# Mutations in a minibinder against a Pseudodesulfovibrio indicus HPt protein

The target is an HPt (histidine-containing phosphotransfer) domain-containing protein from Pseudodesulfovibrio indicus.

Target sequence: MTDQFNPSAPGEGASGFDADAAREDMGLSDEEFALLAGRAREEIAARLEAVRQGFRESDLPGVALNSHTIKSVAASLGAEGVRRVAERLELCAREGDADRCSRHLPSMEGEAGWLLKVLGRL

Starting binder: EEIRERIRRIRRRIRVRKVFISLLLGSPPPDPESVRLAEKLAERLEELKEELEEAEEEVAAEEAAA

Modelled complex:
Amino acid sequence: MTDQFNPSAPGEGASGFDADAAREDMGLSDEEFALLAGRAREEIAARLEAVRQGFRESDLPGVALNSHTIKSVAASLGAEGVRRVAERLELCAREGDADRCSRHLPSMEGEAGWLLKVLGRL
Amino acid sequence: EEIRERIRRIRRRIRVRKVFISLLLGSPPPDPESVRLAEKLAERLEELKEELEEAEEEVAAEEAAA
Repeated sequence: MTDQFNPSAPGEGASGFDADAAREDMGLSDEEFALLAGRAREEIAARLEAVRQGFRESDLPGVALNSHTIKSVAASLGAEGVRRVAERLELCAREGDADRCSRHLPSMEGEAGWLLKVLGRL
Repeated sequence: EEIRERIRRIRRRIRVRKVFISLLLGSPPPDPESVRLAEKLAERLEELKEELEEAEEEVAAEEAAA
């Protein structure tokens, strides 16, 4: 009865983010969750832009810090796809491996971009 | 084991609510709806902390009995 597993549903992406499950886990009304989702969307968007800026400025500590925040917010939402790519980016940045970090950025853009669209519809 | 899995779930629920409270109050000045929701999450957070303490005491009692 709980959560319908739906990894291939059109328009939701491969990450499997389930907004209804996240809302129910928190015990929130639709309106309360929409407010929360809006704040989460704003934070993720701002941090993703800060990640991009960190790459442009070769500021790997900044990339790590902002990727950590994206990871934390995504984990709290149950958005596993974003959490995993943010974790990879955070770890690469802490290790100082700029080349490997830049290779993870397209995956971050894709996963985070999808999540932002989903959160924006709530 | 079963009780340790429960502790992990409670800790996750605590962490989640802390993150969301920070999101709701991080846009100064926070609007009244954000403040009210943050207060609701904080009340649940306190209940979860009590549940965690009880679960941790249960683990300690089991270990002392072993």

All structures here are computed, and every effect on binding is a prediction rather than a measurement.

1. The first mutant is Val19→Gln + Phe20→Leu + Leu23→Ile + Asp31→Asn. In the binder's first helix, Val19 touches target Val73 and Ser76; Phe20, target Met26, Leu36, Ser76 and Leu77; and Leu23, target Ala40, Glu43 and Val73. Loop residue Asp31 pairs with target Arg39. The result is a large predicted loss, and the starting design remains the incumbent. The model cannot place the mutant reliably, perhaps because neighboring hydrophobic contacts are disturbed together.

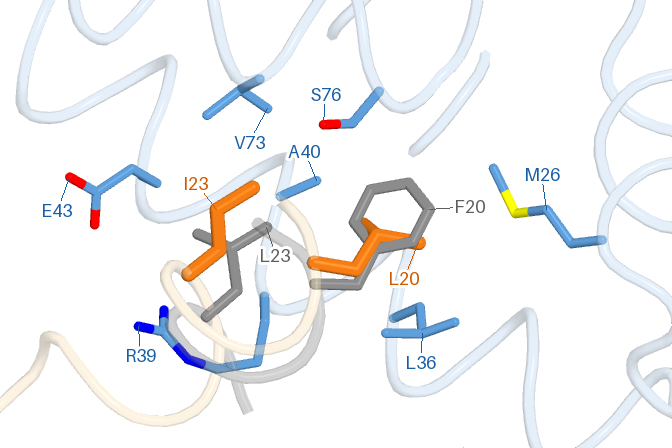
Phe20→Leu and Leu23→Ile near target Met26, Leu36, Ala40 and Val73, with old side chains gray, new ones orange and target residues blue. The close-ups each come from a single predicted structure, whose polar contacts are dashed; the discussion ignores those that don't recur across predictions.

2. Arg17→Tyr + Leu23→Tyr replaces a first-helix arginine lying against target Met26 and the leucine beside target Ala40, Glu43 and Val73. The pair is predicted to weaken binding greatly. Tyr17 keeps its partner and adds a hydrogen bond to its backbone, but Tyr23 retains only target Val73, and binder Leu24 leaves target Leu35 and Leu36. Tyrosine probably fits the leucine's space poorly.

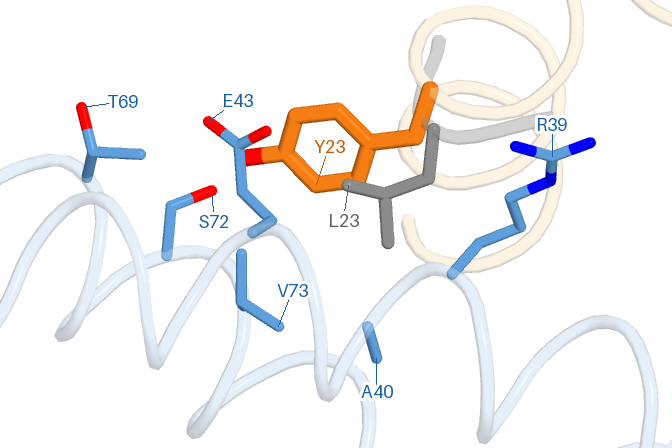
Leu23→Tyr among target Arg39, Ala40, Glu43 and Val73.

3. Phe20→Ile + Leu24→Phe removes the ring between target Met26 and Ser76 and adds one a helical turn later, where Leu24 meets target Leu35 and Leu36. By the model, this mutant is far less likely to bind. No dependable pose emerges, so contacts cannot explain the loss.

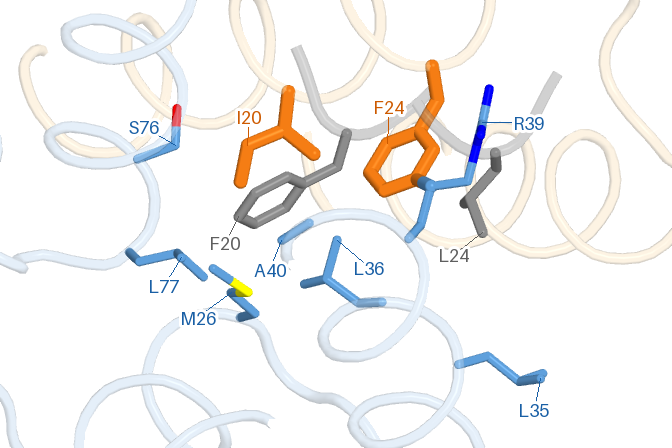
Phe20→Ile and Leu24→Phe with target Met26, Leu35, Leu36 and Ser76.

4. Arg12→Ile + Leu24→Asp + Glu33→Arg + Leu41→Ile spans both binder helices. Arg12 and Glu33 only graze target Asp25 and Leu35, respectively; Leu24 rests on target Leu35 and Leu36, and Leu41 on target Met26. Predicted binding falls sharply, and the pose is uncertain. Placing a carboxylate against the target's leucines is a plausible cause.

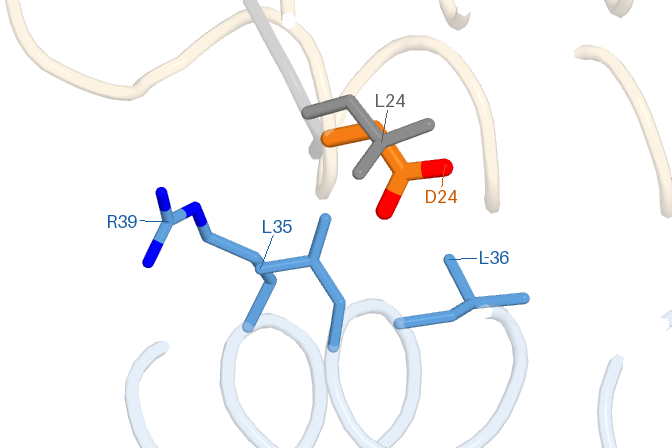
Leu24→Asp, overlaid on the earlier design's pose, beside target Leu35, Leu36 and Arg39.

5. Next comes Arg15→Glu + Phe20→His + Ser27→Pro + Pro28→Asp. Phe20 sits among target Met26, Leu36, Ser76 and Leu77, loop residue Ser27 brushes target Arg39, and the other two have no lasting contact. The combination is predicted to strengthen binding and becomes the incumbent. His20 keeps most of the old ring's packing and hydrogen-bonds to the side chain and backbone of target Ser76. Pro27 settles against target Arg39, while binder Val19 gains target Ser72 and binder Leu23 gains target Leu36 and Arg39. Some packing on target Met26 is lost. A ring with polar nitrogens seems suited to this partly polar site, though no mutation can be credited alone.

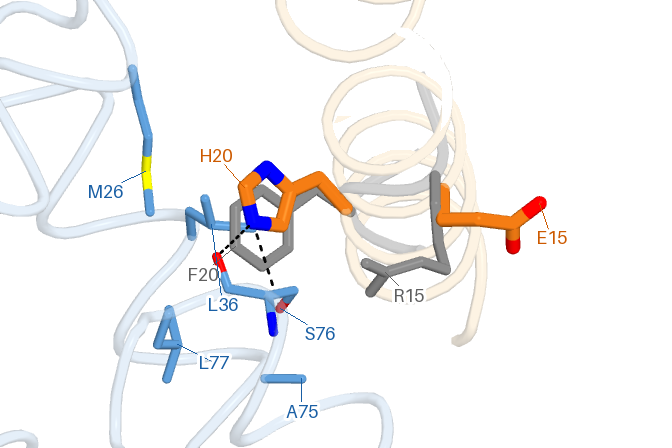
Phe20→His and Arg15→Glu with target Met26, Leu36, Ser76 and Leu77.

6. Val19→Pro + Leu23→Glu changes the valine now on target Ser72, Val73 and Ser76 and the leucine on target Leu36, Arg39, Ala40, Glu43 and Val73. A large predicted loss follows, without a credible pose. Proline may distort the helix, and glutamate would bring negative charge into a largely nonpolar site beside target Glu43.

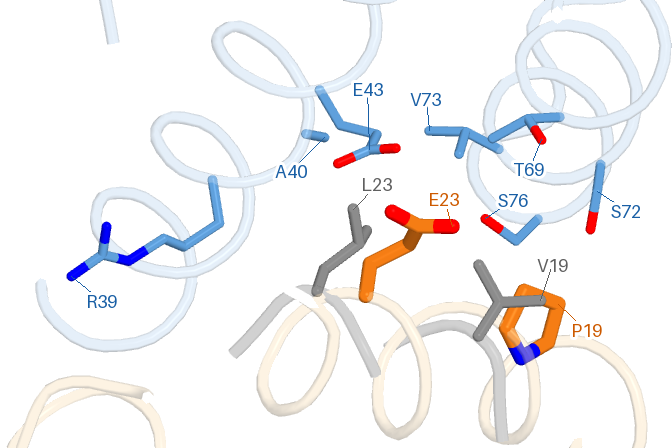
Leu23→Glu and Val19→Pro near target Ala40, Glu43, Val73 and Ser76.

7. Arg17→His + Leu37→Phe alters an arginine that now only skims target Met26 and a second-helix leucine against target Glu32. Predicted binding is essentially unchanged, so the incumbent stays. Phe37 additionally reaches target Leu28, but His17 has no steady partner, and binder Leu23 and Leu24 lose target Leu36. These changes may cancel.

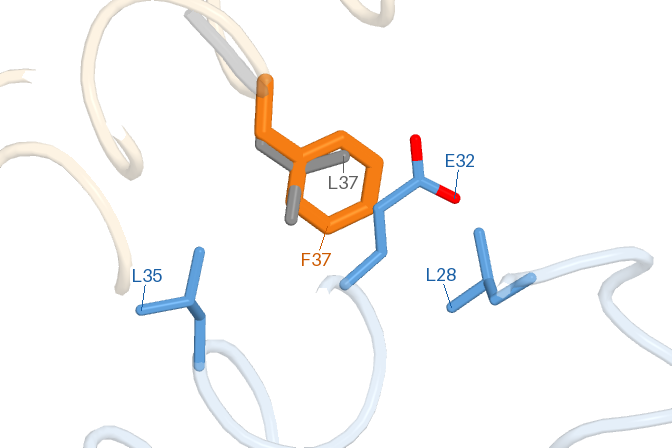
Leu37→Phe beside target Leu28, Glu32 and Leu35.

8. This mutant carries Val19→Gly + Asp31→Val + Ser34→Thr + Arg44→Leu. Val19 covers target Ser72, Val73 and Ser76; Asp31 and Ser34 lightly touch target Leu35; and second-helix Arg44 hydrogen-bonds to the backbone of target Met26 and Gly27. The model finds it less likely to bind. Gly19, Val31 and Leu44 hold no stable contacts, and binder His20 loses its bond to the target Ser76 side chain. Lost packing and hydrogen bonds probably both contribute.

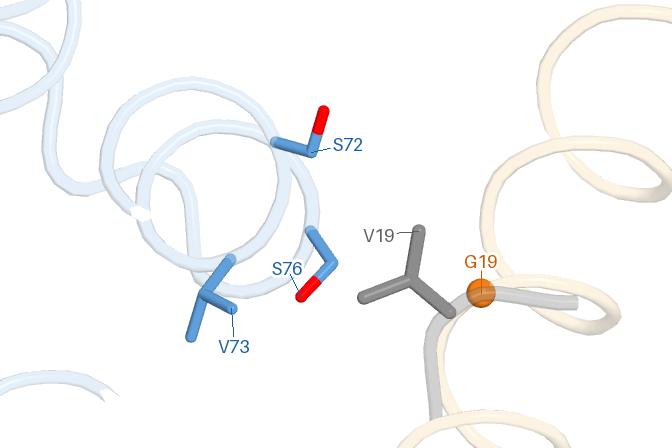
Val19→Gly opposite target Ser72, Val73 and Ser76.

9. Arg17→Leu + Leu23→Asp + Leu24→Val + Glu33→Asp replaces both leucines that touch target Leu36, along with residues at the fringe of target Met26 and Leu35. Binding is predicted to weaken severely. Asp23 trades the leucine's packing for a hydrogen bond to target Ser72, Val24 takes over much of the vacated site, and binder Pro27 leaves target Arg39. The rearrangement suggests that this site prefers a hydrocarbon to a charge.

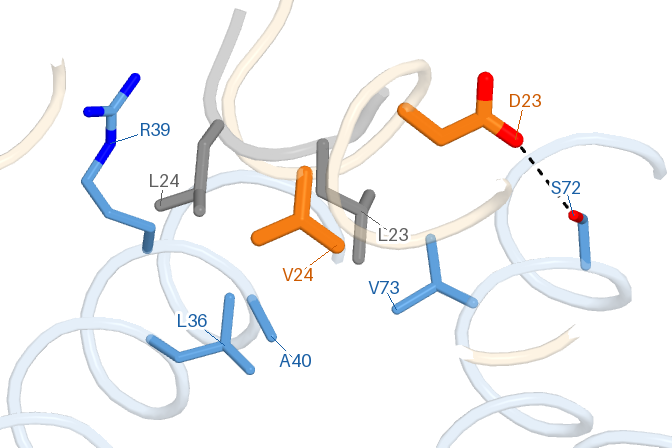
Leu23→Asp and Leu24→Val, with the old binder overlaid on the new pose, near target Leu36, Ala40, Ser72 and Val73.

10. In Val19→Lys + Glu33→Met + Leu37→Val + Lys40→Arg, the outgoing valine contacts target Ser72, Val73 and Ser76, and Glu33 grazes target Leu35. Leu37 leans on target Glu32, with which Lys40 forms a salt bridge. The predicted loss is large. Met33 and Val37 add packing and Arg40 keeps the bridge, but Lys19 gives up target Val73 while hydrogen-bonding to target Ser72. Binder His20 also loses a bond to target Ser76. These central losses seem to outweigh the peripheral additions.

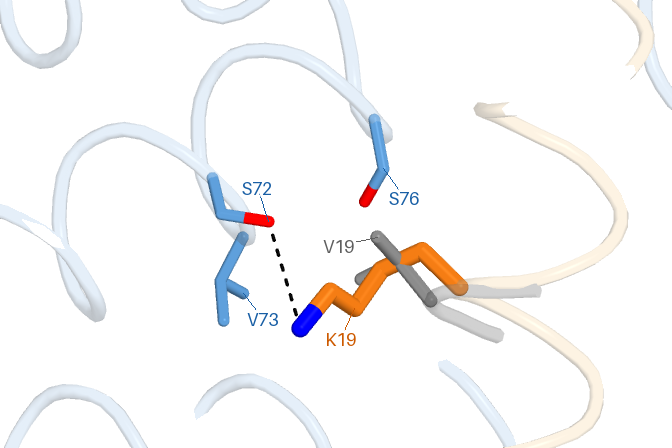
Val19→Lys with target Ser72, Val73 and Ser76.

11. Leu24→Phe + Asp31→His enlarges the residue on target Leu35 and Leu36 and replaces a loop acid just within reach of target Leu35. This mutant is much less likely to bind, by the model. Phe24 keeps the same partners and His31 has no steady one, so the contacts leave the size of the loss unexplained.

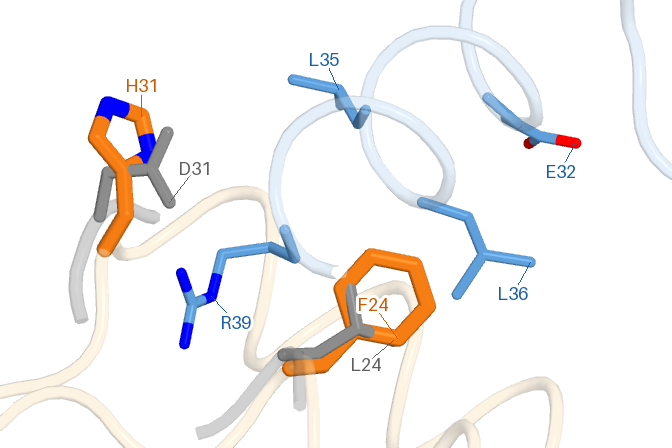
Leu24→Phe and Asp31→His near target Glu32, Leu35, Leu36 and Arg39.

12. Leu23→Tyr + Leu37→Lys exchanges the leucine between target Ala40 and Val73 and the one on target Glu32. The model predicts much weaker binding and offers no trustworthy pose. Tyr23 is shared with mutant 2, which makes its bulk the leading suspect.

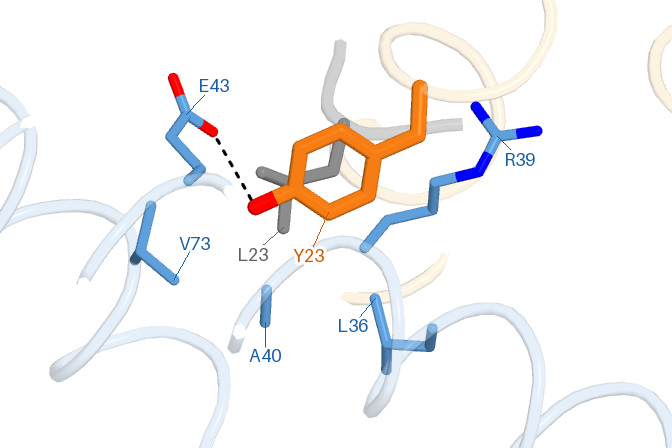
Leu23→Tyr beside target Leu36, Ala40, Glu43 and Val73.

13. Val19→Trp + His20→Leu + Ser34→Val + Arg44→Thr changes two residues on target Ser76, a serine near target Leu35, and the arginine bonded to the backbone of target Met26 and Gly27. It brings a large predicted loss. The binder shifts: Trp19 lies on target Leu36, Val73 and Ser76, Leu20 keeps only target Leu36, and binder Leu23 loses much of its packing. Tryptophan may displace the helix, and leucine cannot supply histidine's hydrogen bonds.

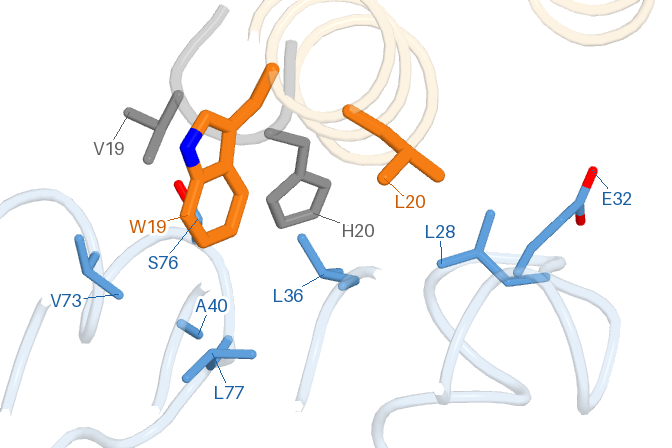
Val19→Trp and His20→Leu among target Leu36, Val73, Ser76 and Leu77.

14. Val19→Met + Leu23→Phe puts larger hydrophobic side chains at the two binder positions touching target Val73. Together they are predicted to weaken binding greatly. Met19 keeps target Ser72 and Ser76 but misses Val73, while Phe23 loses target Arg39 and Glu43. Shape apparently matters here as well as hydrophobicity.

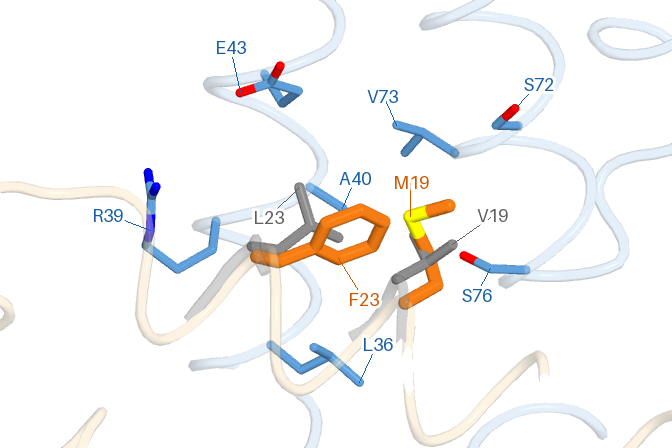
Leu23→Phe and Val19→Met with target Arg39, Glu43, Ser72 and Val73.

15. Glu33→Met + Ser34→Ile replaces two polar second-helix residues that scarcely reach target Leu35. The outcome is a predicted loss. Both new side chains lie against that leucine, and Met33 also meets target Glu31. However, binder Leu24 loses target Leu35, and binder Val19 loses target Ser72 and Val73. Extra bulk at this edge may unseat the first helix.

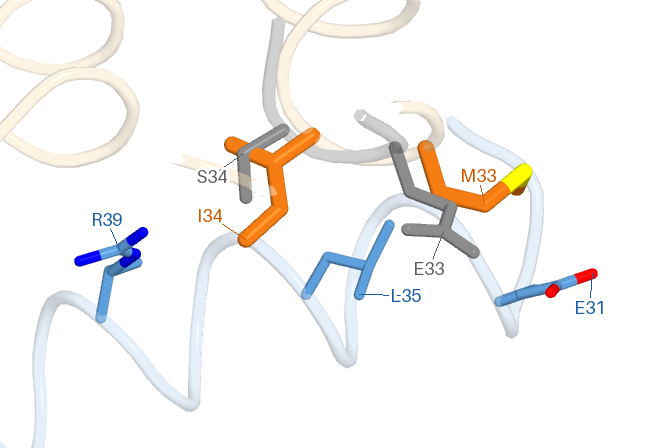
Glu33→Met and Ser34→Ile near target Glu31, Leu35 and Arg39.

16. Val16→Ala + Glu33→Asp shortens a first-helix residue resting on target Ser76 and the acid that grazes target Leu35. The model gives a predicted gain, and this mutant becomes the incumbent. Both residues keep the same contacts, which therefore do not explain the result. Alanine's greater helix propensity could contribute, but neither mutation is tested alone.

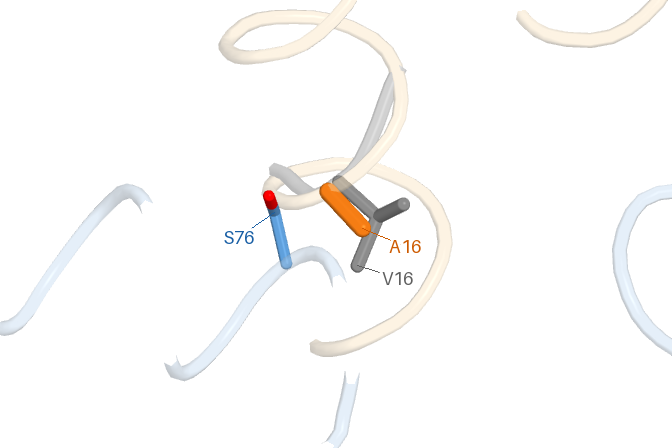
Val16→Ala beside target Ser76.

17. Ala16→His + Pro27→Lys replaces the alanine on target Ser76 and the loop proline against target Arg39. Predicted binding stays about level, and the incumbent is kept. His16 adds packing and a backbone hydrogen bond at target Ala75, while Lys27 swaps the proline's contact for a salt bridge to target Glu42. Both positions may tolerate alternatives, or opposing effects may balance.

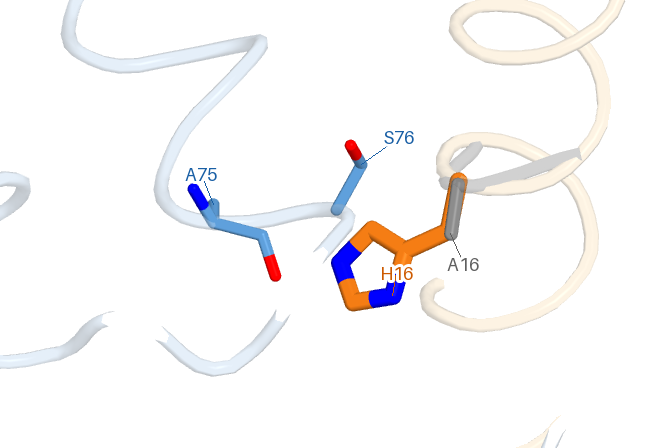
Ala16→His with target Ala75 and Ser76.

18. Ser34→Gln + Glu53→Ala changes the serine at the margin of target Leu35 and a second-helix glutamate with no regular target contact. The mutant is about as likely to bind, by the model, and is not carried forward. Gln34 and binder Leu37 now rest on target Leu35, but binder Pro27 loses target Arg39, possibly an even trade.

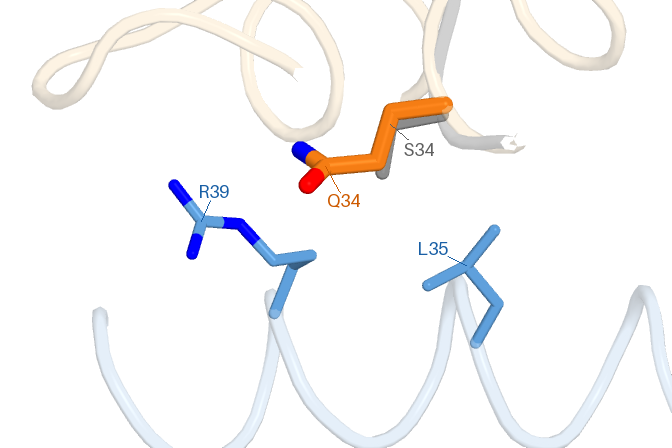
Ser34→Gln near target Leu35 and Arg39.

The best design overall is mutant 16, which has a confidently modeled interface and is predicted to bind more strongly than the start. It carries Arg15→Glu + Phe20→His + Ser27→Pro + Pro28→Asp from mutant 5, together with Val16→Ala + Glu33→Asp.

Final binder: EEIRERIRRIRRRIEARKVHISLLLGPDPPDPDSVRLAEKLAERLEELKEELEEAEEEVAAEEAAA

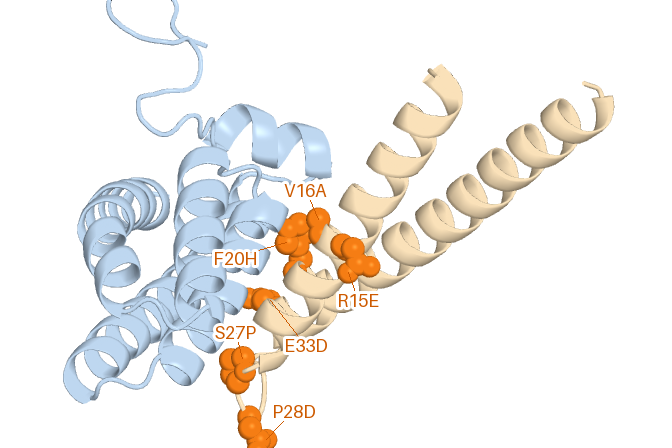
The final complex, with the target pale blue, the binder pale orange and side chains that differ from the start as orange spheres.

For this target, the predictions favor a closely fitted helix face built on binder positions 19, 20, 23 and 24. Position 19 does best with a compact valine against target Ser72, Val73 and Ser76. Position 20 appears to want a flat ring, with histidine both packing on target Met26 and Leu36 and hydrogen-bonding to target Ser76. Leucine is favored at 23, among target Leu36, Arg39, Ala40, Glu43 and Val73, and at 24, on target Leu35 and Leu36. Around this core, binder Arg13 and Lys40 pair with target Asp25 and Glu32, respectively, and binder Pro27 lies against target Arg39. Binder positions 16, 17, 27 and 37 seem to allow some variation.

The predictions argue against charges or bulky rings at 19, 23 and 24, glycine or proline at 19, and aliphatic side chains at 20. Every mutant that alters binder Val19, Leu23 or Leu24 is a predicted loss, although mutations always come in groups, so each preference is an inference. Added packing from the second helix brings no predicted gain in these mutants and coincides with lost contacts elsewhere, so the model favors preserving the first helix's fit over enlarging the interface.